The surface that the binder covered was a largely helical stretch of an RNA polymerase sigma factor from Cyclobacteriaceae, where leucines and aromatic side chains formed a greasy patch bordered by charged and polar residues. The binder was a 63-residue minibinder that laid two helices against this patch.

The target sequence, possibly a single domain of the protein: MQPYQSIDSKIINHLQKGNQEAYRQIFDIYYESLCRFSYTYLHDESNAEDIVQDTFIVLWKNRGKIISPLALKSFLYTITKNKCLNFLKNKRNNTLEINDSHLDLDTDFEDKVLEEEVYRKLEMALSNLPPQSKKIIDLYLQGFKNQEIADQLGVSINTVKTLKKNIYTSLRKTLASNISLVVLFKDFLQ

The starting binder: LPDFDDDDDDPIARLIRRLAYAFLANIEKLSEETRREVAAILKVLSRAFGLPKVYEAIKEAMR

Predicted structure:
Amino acid sequence: MQPYQSIDSKIINHLQKGNQEAYRQIFDIYYESLCRFSYTYLHDESNAEDIVQDTFIVLWKNRGKIISPLALKSFLYTITKNKCLNFLKNKRNNTLEINDSHLDLDTDFEDKVLEEEVYRKLEMALSNLPPQSKKIIDLYLQGFKNQEIADQLGVSINTVKTLKKNIYTSLRKTLASNISLVVLFKDFLQ
Amino acid sequence: LPDFDDDDDDPIARLIRRLAYAFLANIEKLSEETRREVAAILKVLSRAFGLPKVYEAIKEAMR
Repeated sequence: MQPYQSIDSKIINHLQKGNQEAYRQIFDIYYESLCRFSYTYLHDESNAEDIVQDTFIVLWKNRGKIISPLALKSFLYTITKNKCLNFLKNKRNNTLEINDSHLDLDTDFEDKVLEEEVYRKLEMALSNLPPQSKKIIDLYLQGFKNQEIADQLGVSINTVKTLKKNIYTSLRKTLASNISLVVLFKDFLQ
Repeated sequence: LPDFDDDDDDPIARLIRRLAYAFLANIEKLSEETRREVAAILKVLSRAFGLPKVYEAIKEAMR
């Protein structure tokens, strides 16, 4: 898993010049976030992956137009959104009835983008946990309760609770480093 | 303020609920940019750790 990195002006400049390594780095940084974003429209992992691959083809063809890290982010999410909406339109056209659900999907684009950026930061922070803690997180995210997690991992429920406390400590440390949370919670994070 | 008590003694859930309570209690004092960022954090955390009451309360507060 690659460490979380900000896209800087050097990578943008290299992308504009057709540098394939810059393109690959951008792909590695954004691929999973764009797939999750696409999934919120399509609810199908395979179709979401296809849309994102198509988005990167469009990025490559238009690389000369990308002038900044902000322009890159805007381009990737906007193209991905448009491809998702076009996919849904084509799916409706292959049925006998067309509904207006297409319009409802457009109302929270900026919030969806922000949430994906938050998810990336959270995922990076949790990636440094020991392997057994990662297994706990994976099962917890699937909705398993403590006893079910203990059963699947072959450990006591007290071991699960202890490992969750370690996850809590790591999570709190990550959240305390967030500027917006520090401003809001400086009196509460003691 | 909403009651987020799920009768779960999970320290991760407690942290997220405490953060949500603090956010909702102070939302009028926050800039729009800070509201959106903190709301995004809380929505991601609440979905990731299975706290639908928190998620819905944050979503409603941001309407």

Every effect on binding described here, like every structure, was predicted by computation rather than measured. Each mutant was made from and compared with the template, meaning the best design up to that point. Replacements were always in the binder.

The first mutant carried E to A at position 37, in the binder's second helix, where the glutamate lay against the target's S180 and formed a hydrogen bond with it. It ranked worse than the template. No reliable bound arrangement emerged, but alanine's side chain cannot accept a hydrogen bond, so the loss of that polar anchor was a plausible cause.

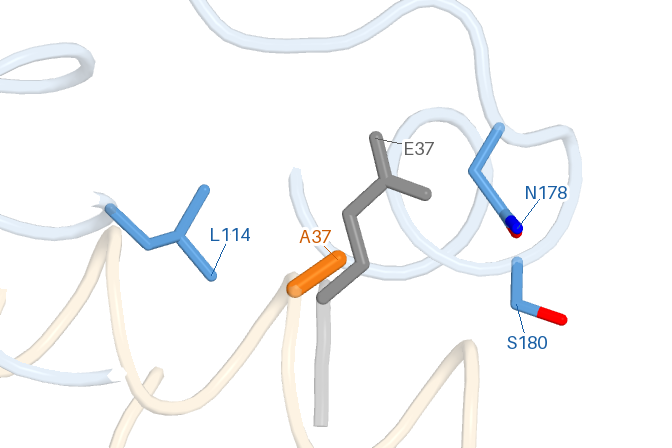
E to A at position 37, with the old side chain in gray, the new one in orange, and target residues L114, N178 and S180 in blue. In every panel, a dashed line is a polar contact in that particular model; some don't hold up in repeat predictions, and the text doesn't count them.

In the first helix, F to N at position 23 replaced a ring that only grazed the target's L184 and F185. This mutant came out far behind in the prediction and could not be placed confidently on the target. Such light contacts did not explain so large a loss. The ring may have supported the binder's own fold, which a small polar residue would do poorly.

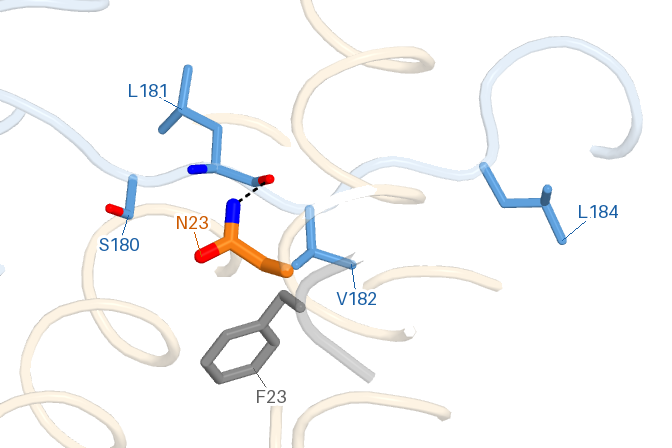
F to N at position 23, near target residues S180, L181, V182 and L184.

About one turn farther along, N to E at position 26 changed a residue that brushed the target's L184. The replacement was predicted to weaken binding. Its contacts remained uncertain, as did the cause, although a negative charge beside a nonpolar surface may have been unfavorable.

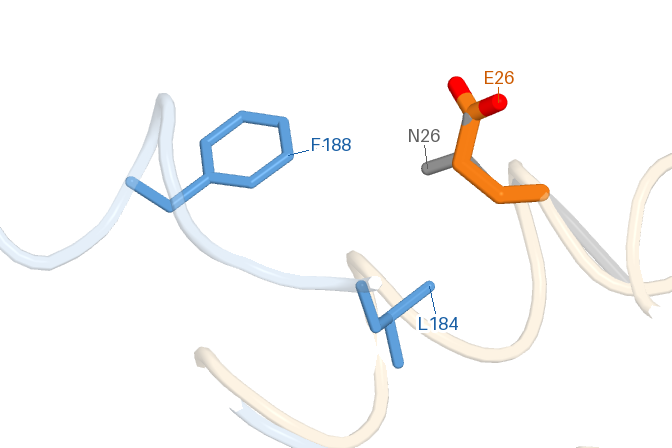
N to E at position 26, overlaid on the template's pose beside target residues L184 and F188.

The replacement L to S at position 19 involved a first-helix leucine that rested on the target's F185. The mutant underperformed in silico and gave no dependable model of the complex. Serine is short and polar, and probably could not cover the aromatic ring as leucine had.

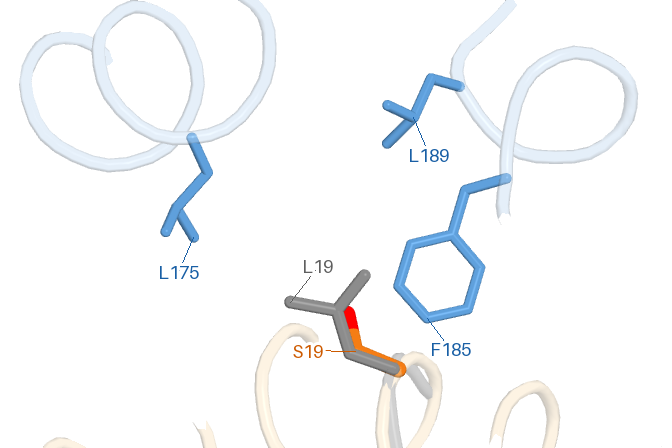
L to S at position 19, overlaid on the template's pose with target residues L175, F185 and L189.

One mutant combined E to D at position 37, L to K at position 45 and F to M at position 49. On the target, the glutamate had hydrogen-bonded to S180, the leucine had nestled among L122, L171 and L175, and the phenylalanine had met Y140 and L171. Binding was predicted to be much weaker, and the binder's placement was unresolved. A lysine charge among leucines was a natural suspect, but the shorter acid and the missing ring could also have contributed.

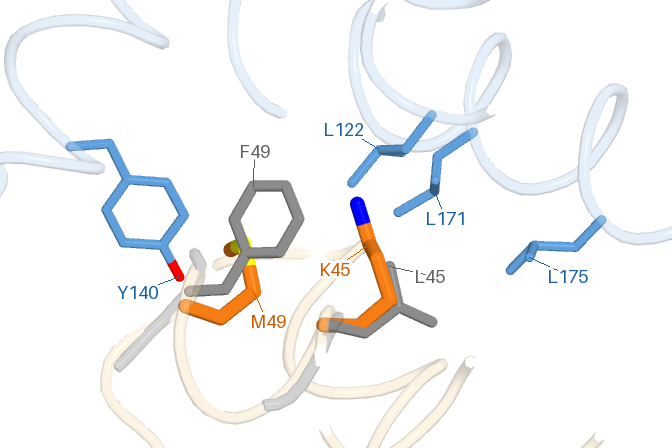
L to K at position 45 and F to M at position 49, overlaid near target residues L122, Y140, L171 and L175.

Within the second helix, V to P at position 44 replaced a valine that sat against the target's E115, V118 and Y119. The mutant ranked far worse. No trustworthy contacts could be assigned. Proline lacks the backbone amide hydrogen that a helix uses for hydrogen bonding, so it probably distorted a segment carrying much of the interface.

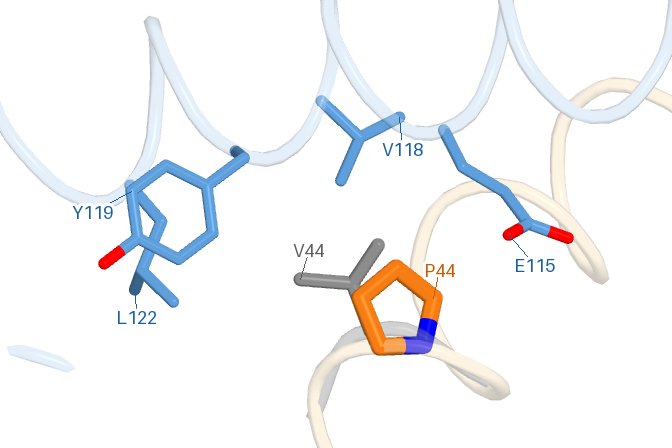
V to P at position 44, overlaid near target residues E115, V118, Y119 and L122.

F to Y at position 49 added a hydroxyl to the ring that touched the target's Y140 and L171. This was predicted to weaken binding greatly, and it left the bound geometry in doubt. A buried hydroxyl needs both room and a hydrogen-bond partner, and this site may have offered neither.

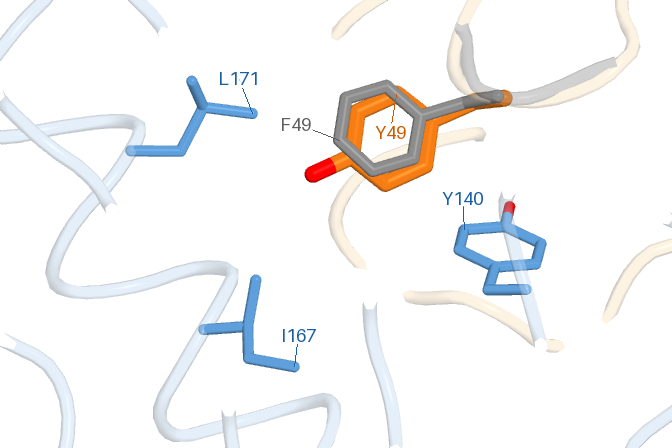
F to Y at position 49, overlaid near target residues Y140, I167 and L171.

L to R at position 45 changed only the leucine lodged among the target's L122, L171 and L175. The mutant fell far behind in the prediction, with no convincing fit to the target. Here the loss could be traced to a single position, most likely because arginine's charged end would have to give up water for hydrocarbon neighbors.

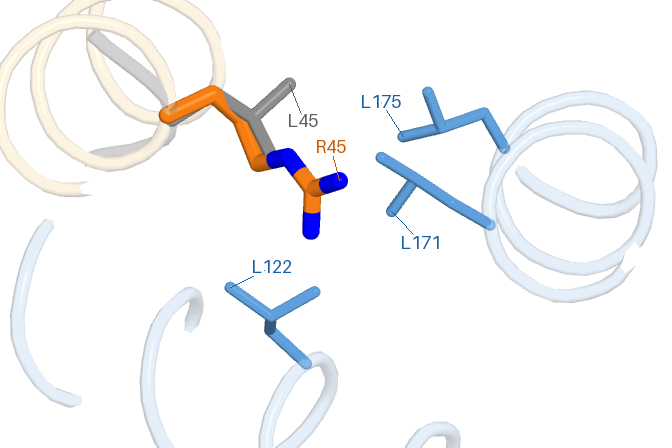
L to R at position 45, overlaid near target residues L122, L171 and L175.

The next mutant joined L to V at position 19, K to I at position 43 and L to E at position 45. The old residues had, respectively, touched the target's F185, formed a salt bridge with its E115, and filled its cluster of L122, L171 and L175. The combination underperformed badly in silico, and its contacts could not be established. Blame could not be divided, but every mutant with a charge at position 45 had fared poorly, whichever the sign.

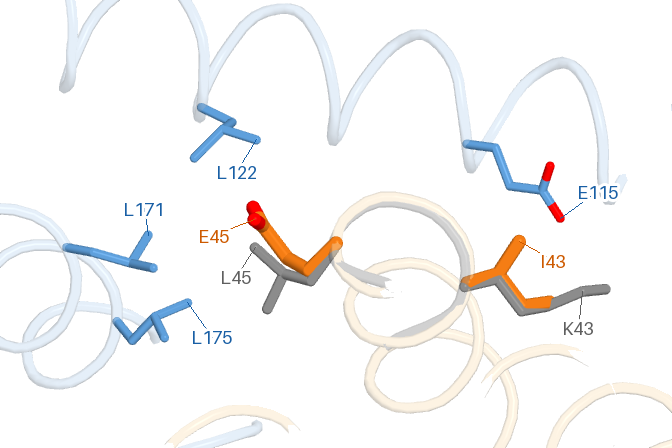
L to E at position 45 and K to I at position 43, overlaid near target residues E115, L122, L171 and L175.

R to Q at position 18 altered a first-helix arginine that made only glancing contact with the target's F188. This mutant was predicted to bind more tightly and became the template. The glutamine had no lasting contact with the target, and the binder's R36 lost its salt bridge to the target's E110, so the contacts did not account for the gain. Removing a charge from an arginine-rich stretch may have eased repulsion within the helix.

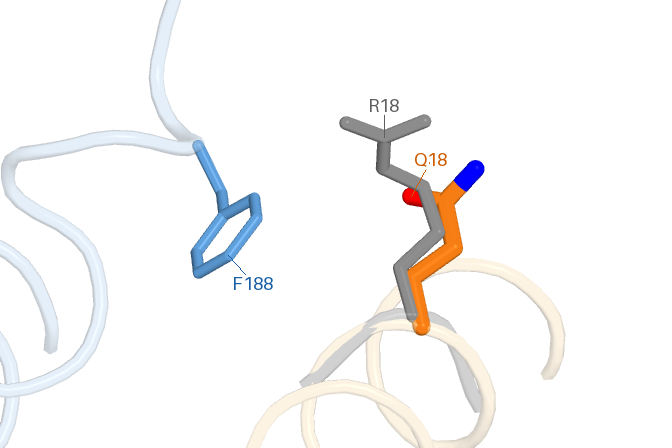
R to Q at position 18, beside target residue F188.

On that template, I to F at position 12 replaced an isoleucine near the start of the first helix that lay against the target's Y140, I167 and Y168. The mutant ranked worse. The phenylalanine kept those partners and also reached the target's I137, K164 and L171. Touching more residues does not guarantee a better fit, and the ring may have been the wrong shape for this recess.

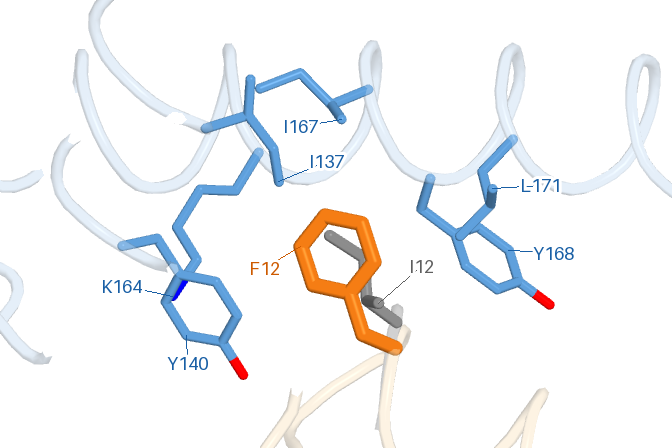
I to F at position 12, among target residues I137, Y140, K164, I167, Y168 and L171.

A to Y at position 48 enlarged a second-helix residue that scarcely reached the target's L141. The mutant came out ahead in the prediction and was carried forward. The tyrosine spread across the target's Y119, L122, E123, L126 and I137, although the binder's L15 lost touch with the target's L171. The gain probably came from covering mostly nonpolar surface that alanine had left open.

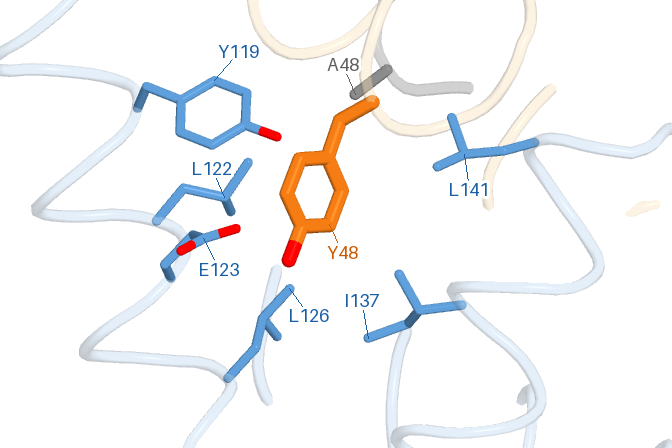
A to Y at position 48, with target residues Y119, L122, E123, L126, I137 and L141.

R to E at position 14, L to I at position 19 and Y to V at position 48 then arrived together. The arginine had no stable partner on the target, the leucine touched the target's F185, and the tyrosine covered the patch just described. This mutant outperformed the template in silico and took its place, with all three replacements kept.

The binder's E14 likewise found no steady partner, its I19 stayed on the target's F185, and its V48 held the target's Y119 and L122. Elsewhere, binder L15 gained target L171 and R172, and binder A22 gained target L184. The binder's F23 and V38 left the target's F185, and its K43 lost the salt bridge to the target's E115. The helices may have settled more favorably, but no single replacement could be given the credit.

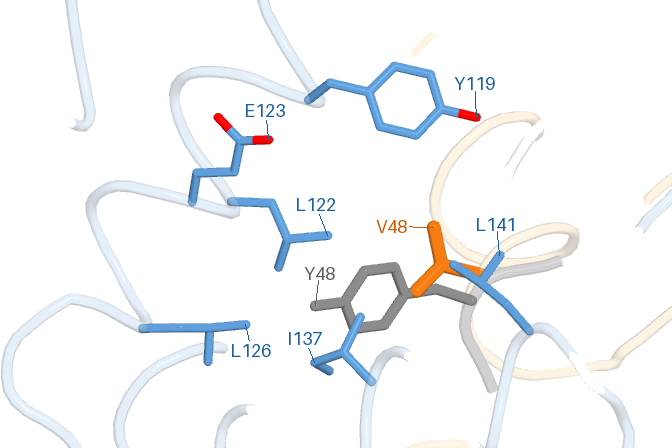
Y to V at position 48, with target residues Y119, L122, E123, L126, I137 and L141.

V to G at position 48 removed the side chain that now met the target's Y119 and L122. The mutant was predicted to bind more weakly. Glycine merely skimmed the target's L141, and the binder's I12 lost contact with the target's K164, although the salt bridge from binder K43 to target E115 returned. Together with tyrosine's advantage over alanine, this suggested that position 48 needed enough bulk to reach the target's Y119 and L122. Glycine may also have loosened the helix.

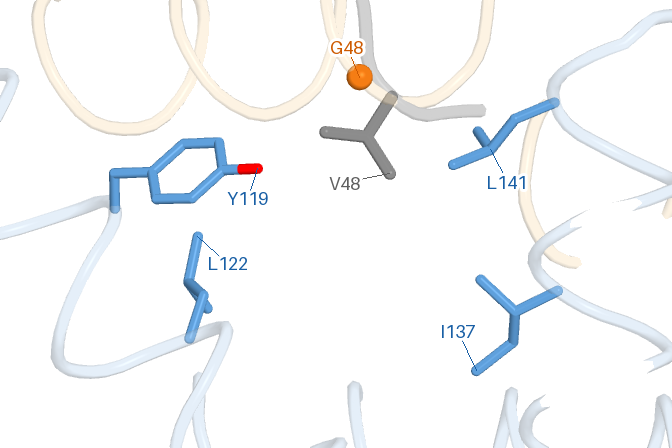
V to G at position 48, near target residues Y119, L122, I137 and L141.

Another mutant carried E to K at position 37, A to Y at position 40 and L to Y at position 45. On the target, the glutamate had hydrogen-bonded to N178 and S180, the alanine had sat close to L114 and E115, and the leucine had contacted L171 and L175. It ranked far worse and yielded no credible bound structure. The tyrosines may have crowded closely fitted sites, and lysine could not accept hydrogen bonds as glutamate had, but these effects could not be separated.

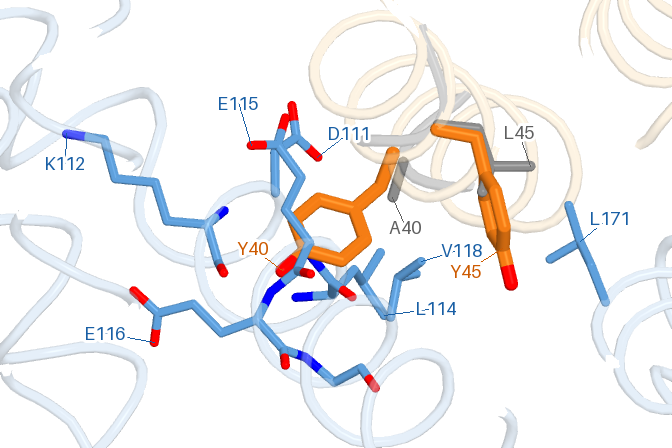
L to Y at position 45 and A to Y at position 40, overlaid near target residues including L114, E115, V118 and L171.

R to L at position 47 exchanged a second-helix arginine lying at the fringe of the target's Y119 and L141. The mutant came out about level in the prediction, and the template was retained. The leucine made no persistent contact with the target, consistent with a peripheral position where neither side chain contributed much.

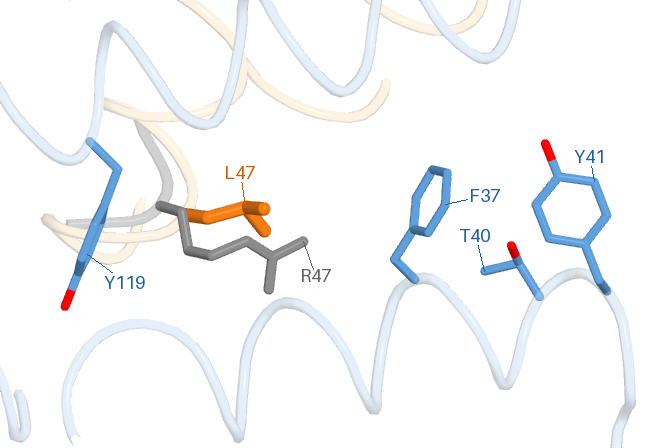
R to L at position 47, with target residues F37, T40, Y41 and Y119.

I to F at position 12 came up again, now in a template whose isoleucine touched the target's Y140, K164, I167 and Y168. The replacement was once more predicted to weaken binding. The ring gained the target's I137 and L171 but left its K164. The binder also lost the salt bridge from its D10 to target K164, and the contacts of its L15 with target L171 and its F49 with target I167. The larger side chain seemed to make room at its neighbors' expense.

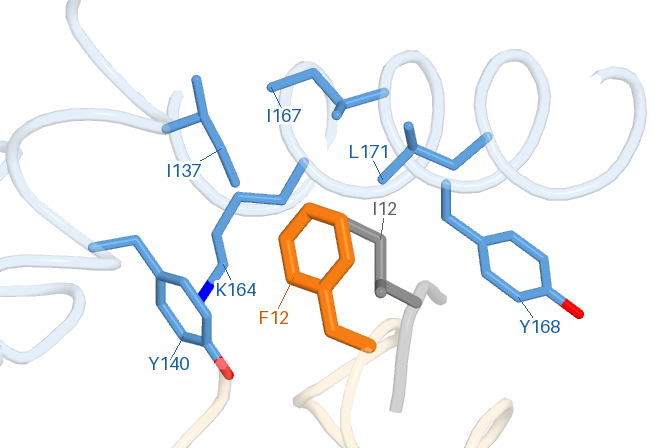
I to F at position 12, shown with target residues I137, Y140, K164, I167, Y168 and L171.

I to L at position 12 kept the size of the side chain that met the target's Y140, K164, I167 and Y168, but moved its branch point. The mutant came out far behind in the prediction. On the target, leucine retained I167 and Y168 and reached L171, while giving up Y140 and K164. The binder's L15 again lost target L171, and its F49 traded target I167 for L141. Since both leucine and phenylalanine fell short, the site appeared to prefer isoleucine's shape, with its branch close to the backbone.

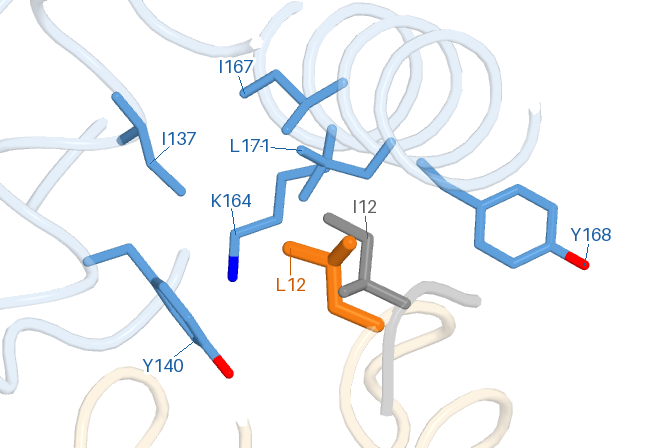
I to L at position 12, among target residues I137, Y140, K164, I167, Y168 and L171.

The best design overall differed from the start by R to E at position 14, R to Q at position 18, L to I at position 19 and A to V at position 48. It ranked far better than the starting binder, and its interface was modelled with confidence.

Its sequence: LPDFDDDDDDPIAELIRQIAYAFLANIEKLSEETRREVAAILKVLSRVFGLPKVYEAIKEAMR

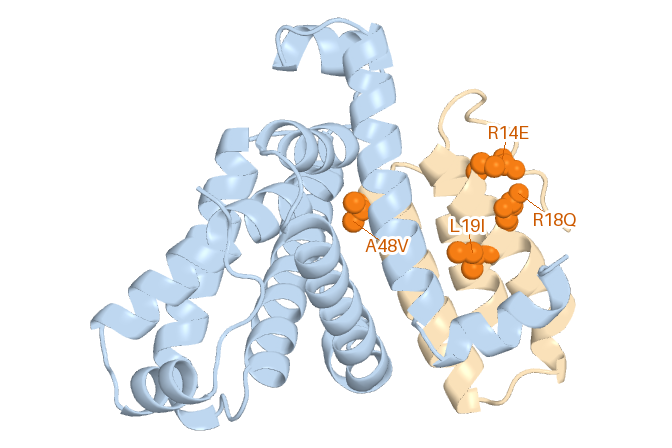
The whole final complex, with the target in pale blue, the binder in pale orange, and side chains that differ from the start as orange spheres.

Taken together, the predictions favored a binder with a closely fitted hydrophobic center. They preferred isoleucine at position 12 against the target's Y140, I167 and Y168, leucine at position 45 against its L171 and L175, and phenylalanine at position 49 against its I137, Y140, I167 and L171. Valine suited position 44, and position 48 did best with a side chain that reached the target's Y119 and L122, as valine and tyrosine did. Leucine or isoleucine at position 19 covered the target's F185, and the binder's F23 and N26 were worth keeping despite their light contacts.

At the rim, the predictions favored glutamate at position 37, hydrogen-bonded to the target's N178 and S180, and glutamine over arginine at position 18. The modelled salt bridges from binder D7, D10 and R36 to target K145, K164 and E110, respectively, were never tested by replacement. The changes to avoid were a charge at position 45, a hydroxyl on the ring at position 49, leucine or phenylalanine at position 12, a small polar residue at position 19 or 23, and proline or glycine on the contact face of the second helix.